The target is a predicted methylated DNA-protein cysteine methyltransferase from Streptococcus.

Target sequence: MSSQNQKRTAFLAPDDYKDLLARIPAGKVATLASLREYMTAERGIHFTNPFETGVGVLVLAWKDDDLPYWRVLKAGGELNGKYPGGLSAQKEKLESEGLPVIAKGQRLFVKDYEEYLVDFSDSGK

Starting minibinder sequence: QEEESEEEEKAKEILEILEFMFKMMMQLSAGGGVSIEEAAQRIMEEAKKKFDPELVEELVKDFMEDFLEEEGEELEEELEEQ

This is the structural model for those sequences.
Amino acid sequence: MSSQNQKRTAFLAPDDYKDLLARIPAGKVATLASLREYMTAERGIHFTNPFETGVGVLVLAWKDDDLPYWRVLKAGGELNGKYPGGLSAQKEKLESEGLPVIAKGQRLFVKDYEEYLVDFSDSGK
Amino acid sequence: QEEESEEEEKAKEILEILEFMFKMMMQLSAGGGVSIEEAAQRIMEEAKKKFDPELVEELVKDFMEDFLEEEGEELEEELEEQ
């Protein structure tokens, strides 16, 4: 079927992030950038718009509670108030998994988040 | 009683807006790409026709702020490493 090839760039759909989110264990985190880097490097995904990864993860967060979406952080390790339950719910989930959450004014961050970044290439083995 | 119904209705609308935004991003990318600002503007204009305009505006604005902060953080990290 000649019509299925380029339309599969819809692999930019939320389901394309599902396996990656499921691979983030408790006590580890990812950022939107780290997800994009892995998808680009390992699966050849081309990111052609500014919102793709953030919107994709957020769709999964609001659609299904099975995935550990709260372990995906914004730039600098910032918590994402757009997730279900807001900042307080995400903070509780992360702290229950041993991640240190700190406040900078009204914004919340995982302290030293780089120490907790999951390595998707390593967990593949 | 209506509080739970309102929370469920709001959650459904948020998901619908997000799915609509994702579909528009795919269409704009397939059409040869547009600037980040143009994409956000088109998405906001079209989504406001279908959904709560204040909620759409808040979501799109939040995503744009997240994008701009991500770019700003990269610059700050480079400076701090010097």

Every structure and outcome here reflects a computer prediction of the interface, not a laboratory measurement.

## Mutant 1: L18M, E69R, E73V

In the starting binder, the first reference, Leu18 rested on target Leu58, Val59 and Trp62. Binder Glu69 formed a salt bridge with target Arg107, while Glu73 touched target Ala75 and hydrogen-bonded to the Gly76 backbone. With L18M, E69R and E73V adopted, the target was predicted to be held more weakly.

Met18 shifted to target Val55 and Leu58, and Val73 made no lasting contact. Arg69 paired with target Glu78 but sat near Lys74 and Arg107, so repulsion may have contributed.

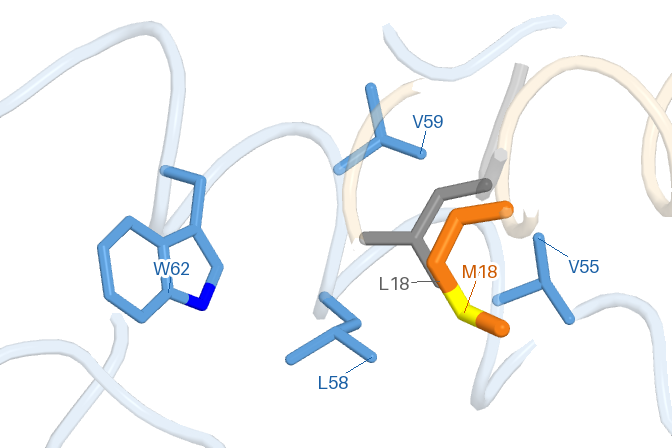
L18M, with the old side chain gray, the new one orange, and target Val55, Leu58, Val59 and Trp62 blue. These views use one predicted model apiece and draw its polar contacts as dashes; the text counts only contacts that most of the models share.

## Mutant 2: L15F, L18R, M64F

L15F and L18R replaced first-helix leucines that together covered target Leu58, Val59, Trp62 and Lys63, while M64F replaced a methionine on target Phe51. Modelled binding worsened sharply.

The binder could no longer be placed reliably. Putting a charged arginine on a greasy patch was one plausible cause.

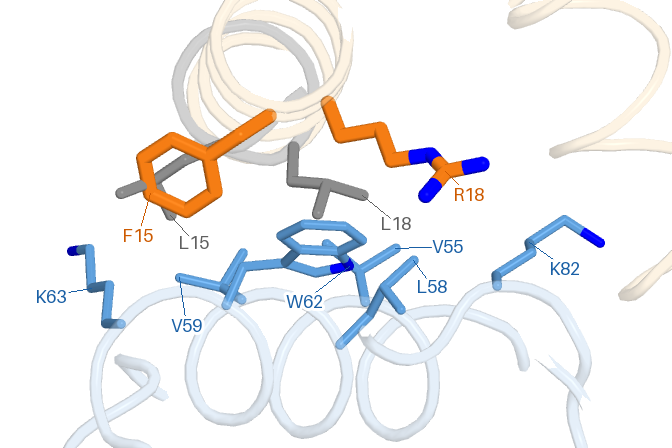
L18R and L15F beside target Leu58, Val59, Trp62 and Lys63.

## Mutant 3: M21S, I36E

Binder Met21 grazed target Val55, and Ile36, in the second helix, leaned on target Pro50. The M21S and I36E changes badly hurt predicted binding.

No dependable binding position emerged. Both changes made a hydrophobic side chain polar, probably a poor match for these nonpolar neighbors.

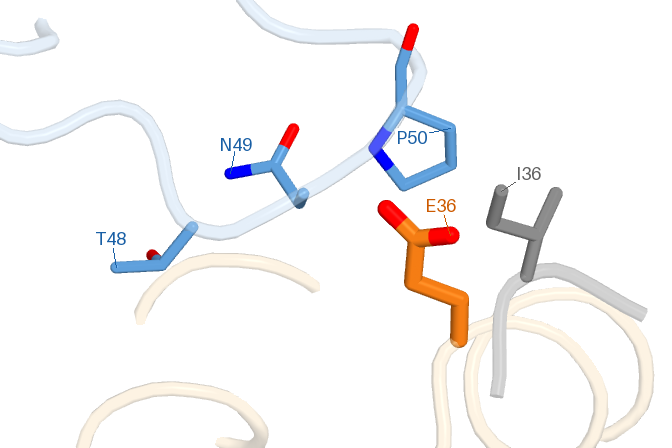
I36E, overlaid on the reference pose, near target Thr48, Asn49 and Pro50.

## Mutant 4: A11R, L18F, F22L

Along the binder's first helix, Ala11 and Leu18 both touched target Trp62, while Phe22 spanned target Leu12, Ala13, Pro14, Val55 and Gly56. Given A11R, L18F and F22L, the mutant was expected to surpass the reference in binding, and it became the new reference.

Arg11 lay against target Trp62, Phe18 against Leu58 and Trp62, and Leu22 against Pro14, Glu52 and Val55. Binder Glu71 also gained a salt bridge to target Arg36. Arginine and phenylalanine both suit a tryptophan ring, which may have helped, though no change was tested alone.

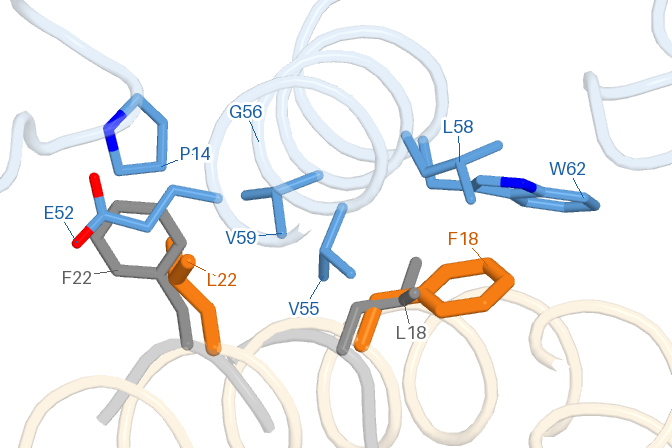
F22L and L18F among target Pro14, Glu52, Val55, Leu58 and Trp62.

## Mutant 5: F63S, E71V

In the binder's third helix, Phe63 contacted target Phe51, Gly54, Val55, Leu58 and Lys82, and Glu71 engaged target Arg36 and Pro50. The computed binding outcome for F63S with E71V was a gain, and this mutant took over as the reference.

Ser63 kept only target Phe51, and Val71 just brushed Pro50. Elsewhere, binder Phe18 and Asp62 settled against target Lys82, and binder Met25 against target Glu52. Removing the bulky ring perhaps gave its neighbors room to fit.

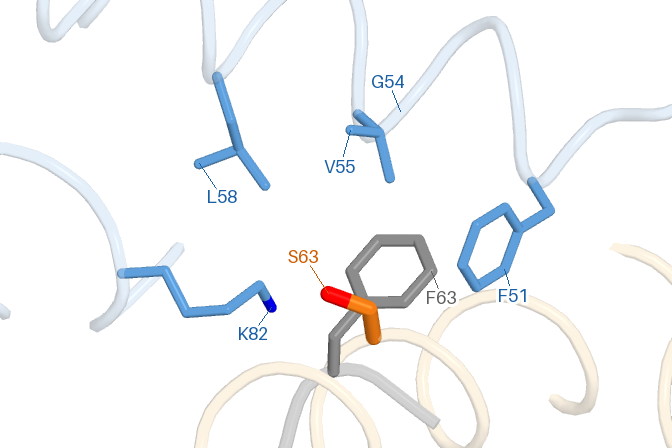
F63S with target Phe51, Gly54, Val55, Leu58 and Lys82.

## Mutant 6: M26K, Q41D, E78Y

Binder Met26 touched target Phe11, whereas binder Gln41 and Glu78 had no regular partners. With M26K, Q41D and E78Y, the binder was expected to bind about as tightly, so the reference stayed.

Lys26 still reached target Phe11, presumably because its long carbon chain could stand in for methionine. The other two positions remained off the interface.

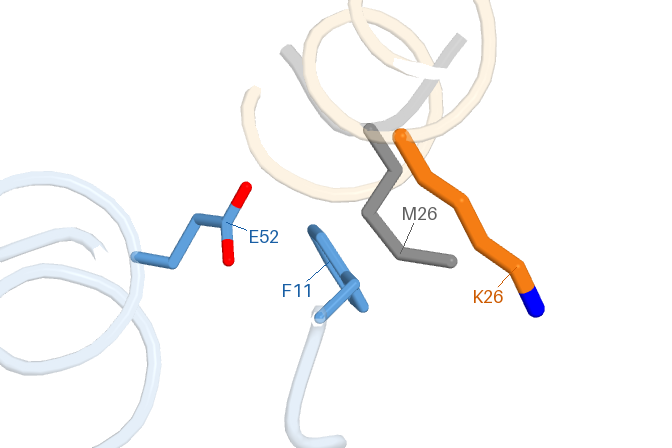
M26K near target Phe11 and Glu52.

## Mutant 7: L15A, E70P, E73L

Binder Leu15 sat on target Val59, Trp62 and Lys63. Binder Glu70 nestled against target Leu32, Pro50 and Ala75, paired with Arg36 and hydrogen-bonded to the Ala75 backbone; binder Glu73 also touched that alanine. Adopting L15A, E70P and E73L was predicted to leave the target held far more weakly.

The binder shifted. Ala15 lost target Val59, Pro70 disengaged, and Leu73 only skimmed target Glu78 and Arg107. Proline probably both removed a polar anchor and strained the helix.

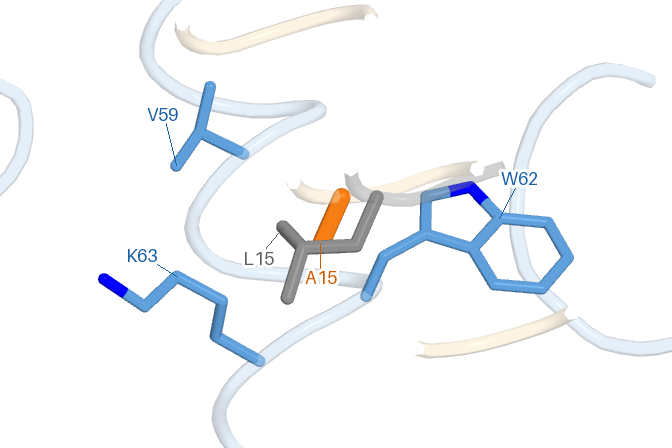
L15A facing target Val59, Trp62 and Lys63.

## Mutant 8: L15T, L22M, E74Y

L15T altered the same leucine, L22M replaced one resting on target Phe11, Pro14 and Glu52, and E74Y changed a position with no stable contact. Predicted binding fell steeply.

Thr15 retained only target Lys63, while Met22 spread over target Phe11, Pro14, Val55, Gly56 and Val59. Binder Glu70 lost its hold on target Leu32 and Ala75. Methionine's wider reach apparently could not offset these losses.

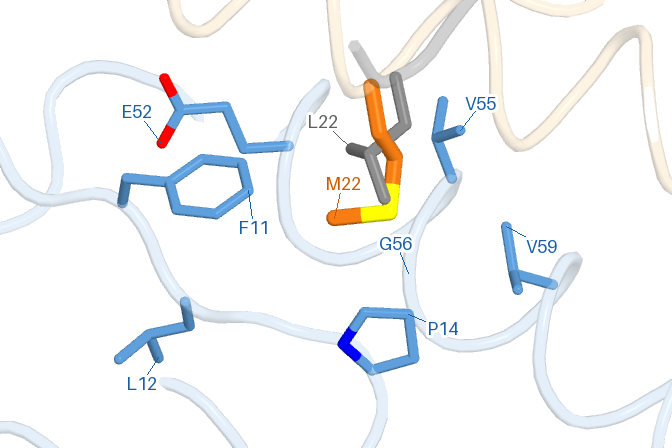
L22M among target Phe11, Pro14, Glu52, Val55, Gly56 and Val59.

## Mutant 9: L15F, M25F, L59F

Binder Leu15 occupied its patch around target Val59, Met25 lay on target Phe51 and Glu52, and Leu59 grazed target Lys82. The L15F, M25F and L59F changes greatly hurt modelled binding.

Phe15 kept leucine's partners, Phe25 met target Asn49 and Phe51, and Phe59 reached target Trp62 and Lys82. However, binder Phe18 lost target Lys82, and binder Ser63 lost target Phe51. Crowding was possible, but the contacts did not explain so large a drop.

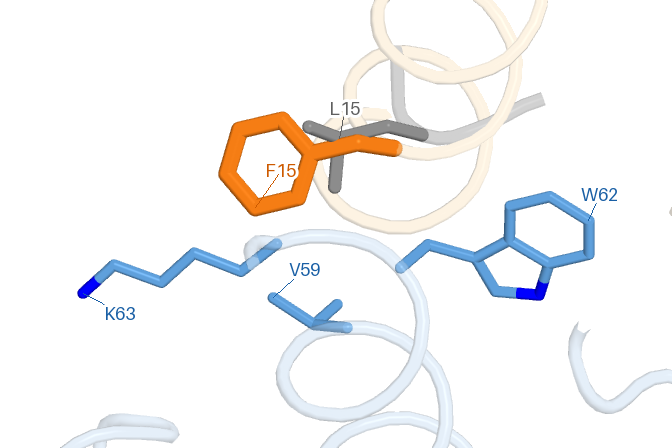
L15F beside target Val59, Trp62 and Lys63.

## Mutant 10: S63T, E78Y

Binder Ser63 touched target Phe51, and binder Glu78 lay off the interface. Against the reference, the predicted outcome for S63T with E78Y was a wash, and neither was kept.

Thr63 held the same contact and Tyr78 found none, suggesting that position 63 had room for an extra methyl group.

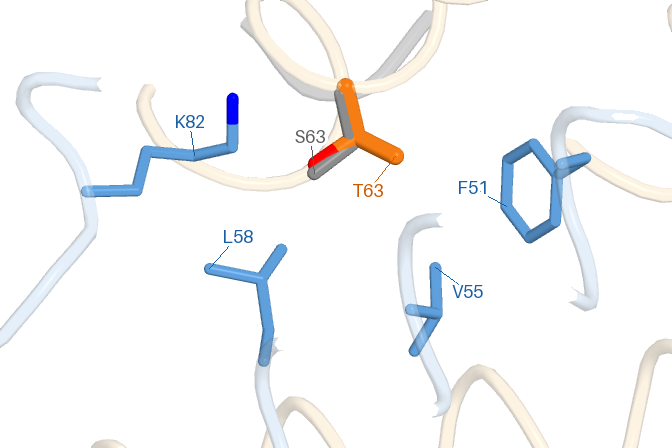
S63T with target Phe51, Val55, Leu58 and Lys82.

## Mutant 11: M25Y, D66H, E69I

Binder Asp66 formed salt bridges with target Lys74 and Lys82, as Glu69 did with target Arg107; Met25 covered target Phe51 and Glu52. With M25Y, D66H and E69I, the binder was expected to bind much less tightly.

His66 and Ile69 lost steady contact, and Tyr25 met target Asn49 and Phe51. The binder moved, and its Glu70 took up the target lysines. The missing acids had likely held the third helix in register along this positive surface.

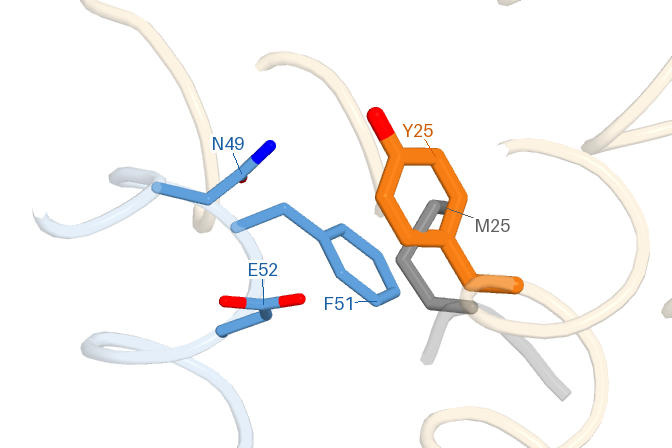
M25Y near target Asn49, Phe51 and Glu52.

## Mutant 12: L22V, M25Y, E70Y

Binder Leu22 and Met25 both bordered target Glu52, while Glu70 linked to target Arg36 and Ala75. With L22V, M25Y and E70Y in place, the predicted hold on the target was far weaker.

The complex was too uncertain to reveal new contacts. Tyrosine cannot reproduce glutamate's salt bridge, and the shorter valine may have loosened the first helix's fit.

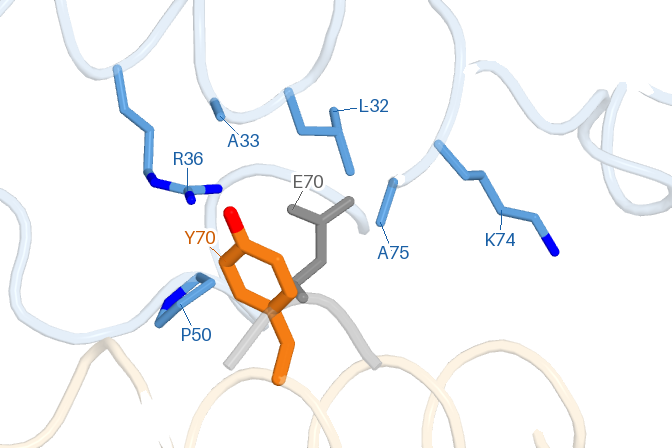
E70Y, overlaid on the reference pose, with target Leu32, Arg36, Pro50 and Ala75.

## Mutant 13: E19H, M25N, M64V

E19H replaced a glutamate lying on target Val59, M25N the methionine on target Phe51 and Glu52, and M64V another that only brushed Phe51. Computed binding worsened.

His19 and Val64 preserved the old contacts. Asn25 stayed on target Phe51 and hydrogen-bonded to Asn49 but left Glu52. The new bond may not have repaid the loss of methionine's nonpolar surface.

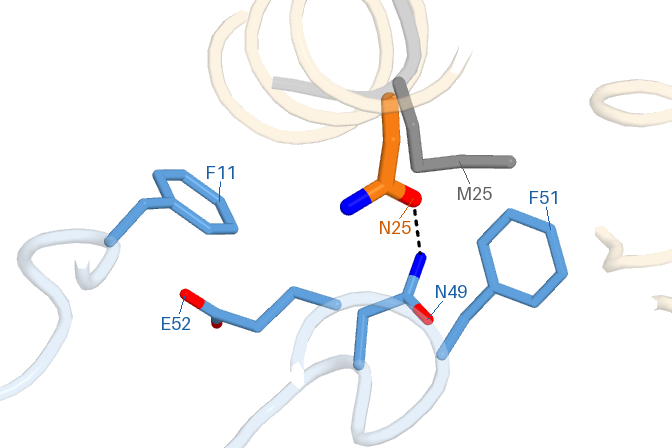
M25N with target Phe11, Asn49, Phe51 and Glu52.

## Mutant 14: M21K, E74D

In the reference, binder Met21 was tucked against target Phe51 and Val55, while binder Glu74 had no consistent partner. Given M21K and E74D, the mutant was expected to fall far short of the reference in binding.

No convincing bound arrangement remained. Burying lysine's charge was the likelier culprit, consistent with the earlier mutant carrying a polar serine here.

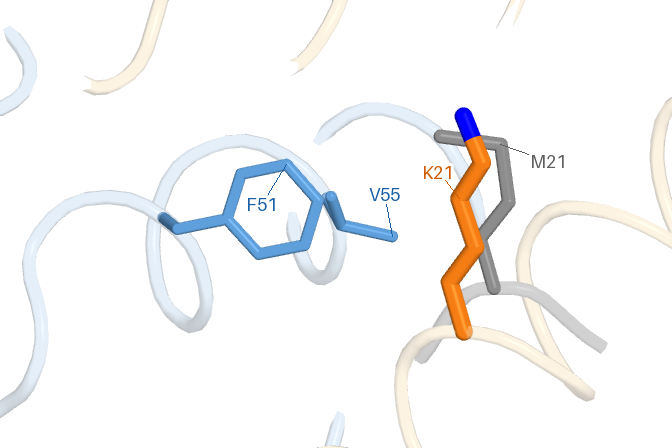
M21K facing target Phe51 and Val55.

## Mutant 15: L15G, F18Y, E73N

Binder Phe18 contacted target Val55, Leu58, Trp62 and Lys82, with Leu15 sharing that tryptophan; binder Glu73 touched target Ala75. The modelled binding outcome for L15G, F18Y and E73N was a large loss.

Tyr18 traded target Lys82 for Val59, Gly15 hardly reached target Trp62 and Lys63, and Asn73 only skimmed Ala75. Glycine probably left a gap in the packing and made the helix less stable.

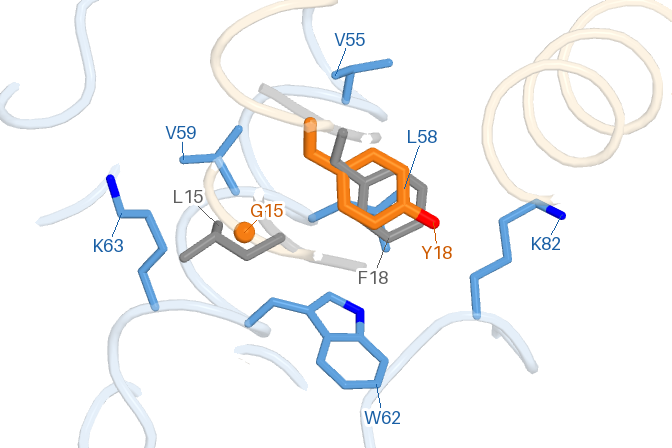
F18Y and L15G among target Val55, Leu58, Val59, Trp62, Lys63 and Lys82.

## Mutant 16: F18L, D62S

Binder Phe18 and Asp62 both touched target Lys82, the aspartate also forming a salt bridge. With F18L and D62S, the binder was expected to bind about as tightly, and the reference stood.

Leu18 kept target Val55, Leu58 and Trp62, although binder Leu15 slipped off that tryptophan. Ser62 hydrogen-bonded to target Lys82. Neither the ring nor this particular charge seemed essential.

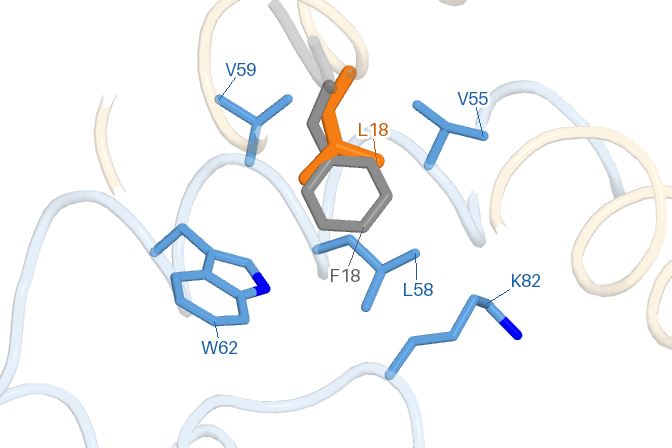
F18L beside target Val55, Leu58, Trp62 and Lys82.

## Mutant 17: L15F, F18M, E70D

Binder Leu15 and Phe18 shared target Trp62, while Glu70 engaged target Leu32, Arg36, Pro50 and Ala75. The L15F, F18M and E70D changes severely hurt predicted binding.

The binder repositioned, pulling its Met21 off target Phe51 and Val55. Phe15 added target Leu58, Met18 lost Trp62, and Asp70 kept only the salt bridge to target Arg36. Position 70 seemed to need length as well as charge, though the other changes could have shared the blame.

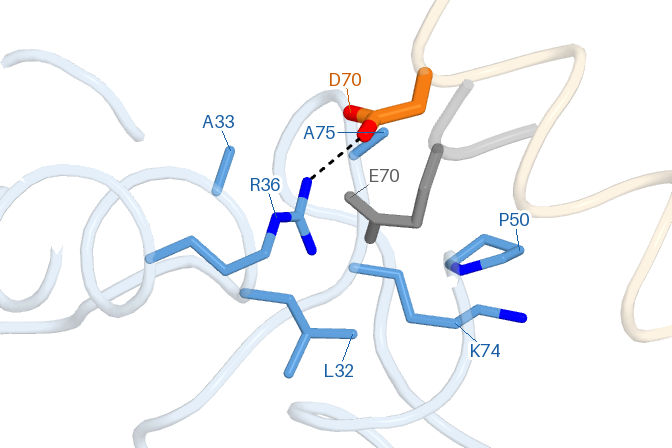
E70D with target Leu32, Arg36, Pro50 and Ala75.

## What the predictions favored

The best design was mutant 5, carrying A11R, L18F, F22L, F63S and E71V. It was predicted to bind far better than the start, with a confidently modelled interface.

Final sequence: QEEESEEEEKRKEILEIFEFMLKMMMQLSAGGGVSIEEAAQRIMEEAKKKFDPELVEELVKDSMEDFLEEVGEELEEELEEQ

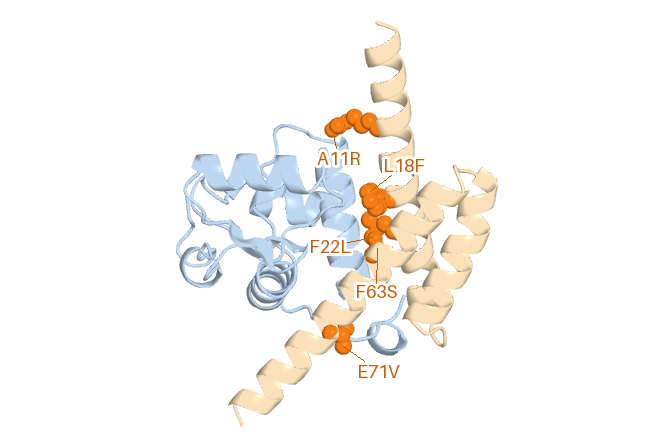
The final complex, with the target pale blue, the binder pale orange and side chains that differ from the start as orange spheres.

On the binder's first helix, the predictions favored a well-fitted hydrophobic face against target Phe51, Val55, Leu58, Val59 and Trp62: leucine at 15, phenylalanine or leucine at 18, and methionines at 21 and 25. Binder Leu22 extended this face to target Phe11 and Pro14. At the other end, binder Arg11 lay on target Trp62, hydrogen-bonded to its backbone and paired with Asp65.

On the third helix, they favored a small serine or threonine at 63, followed by acids: Asp66 for target Lys74 and Lys82, Glu69 for target Arg107, and Glu70 for target Arg36 and the Ala75 backbone.

Because changes always came in groups, the cautions are inferences. The predictions argued against shrinking or enlarging binder Leu15, putting a charge at 18 or a polar residue at 21, placing a ring at 25, removing the acids at 66 and 69, or replacing Glu70, even with aspartate.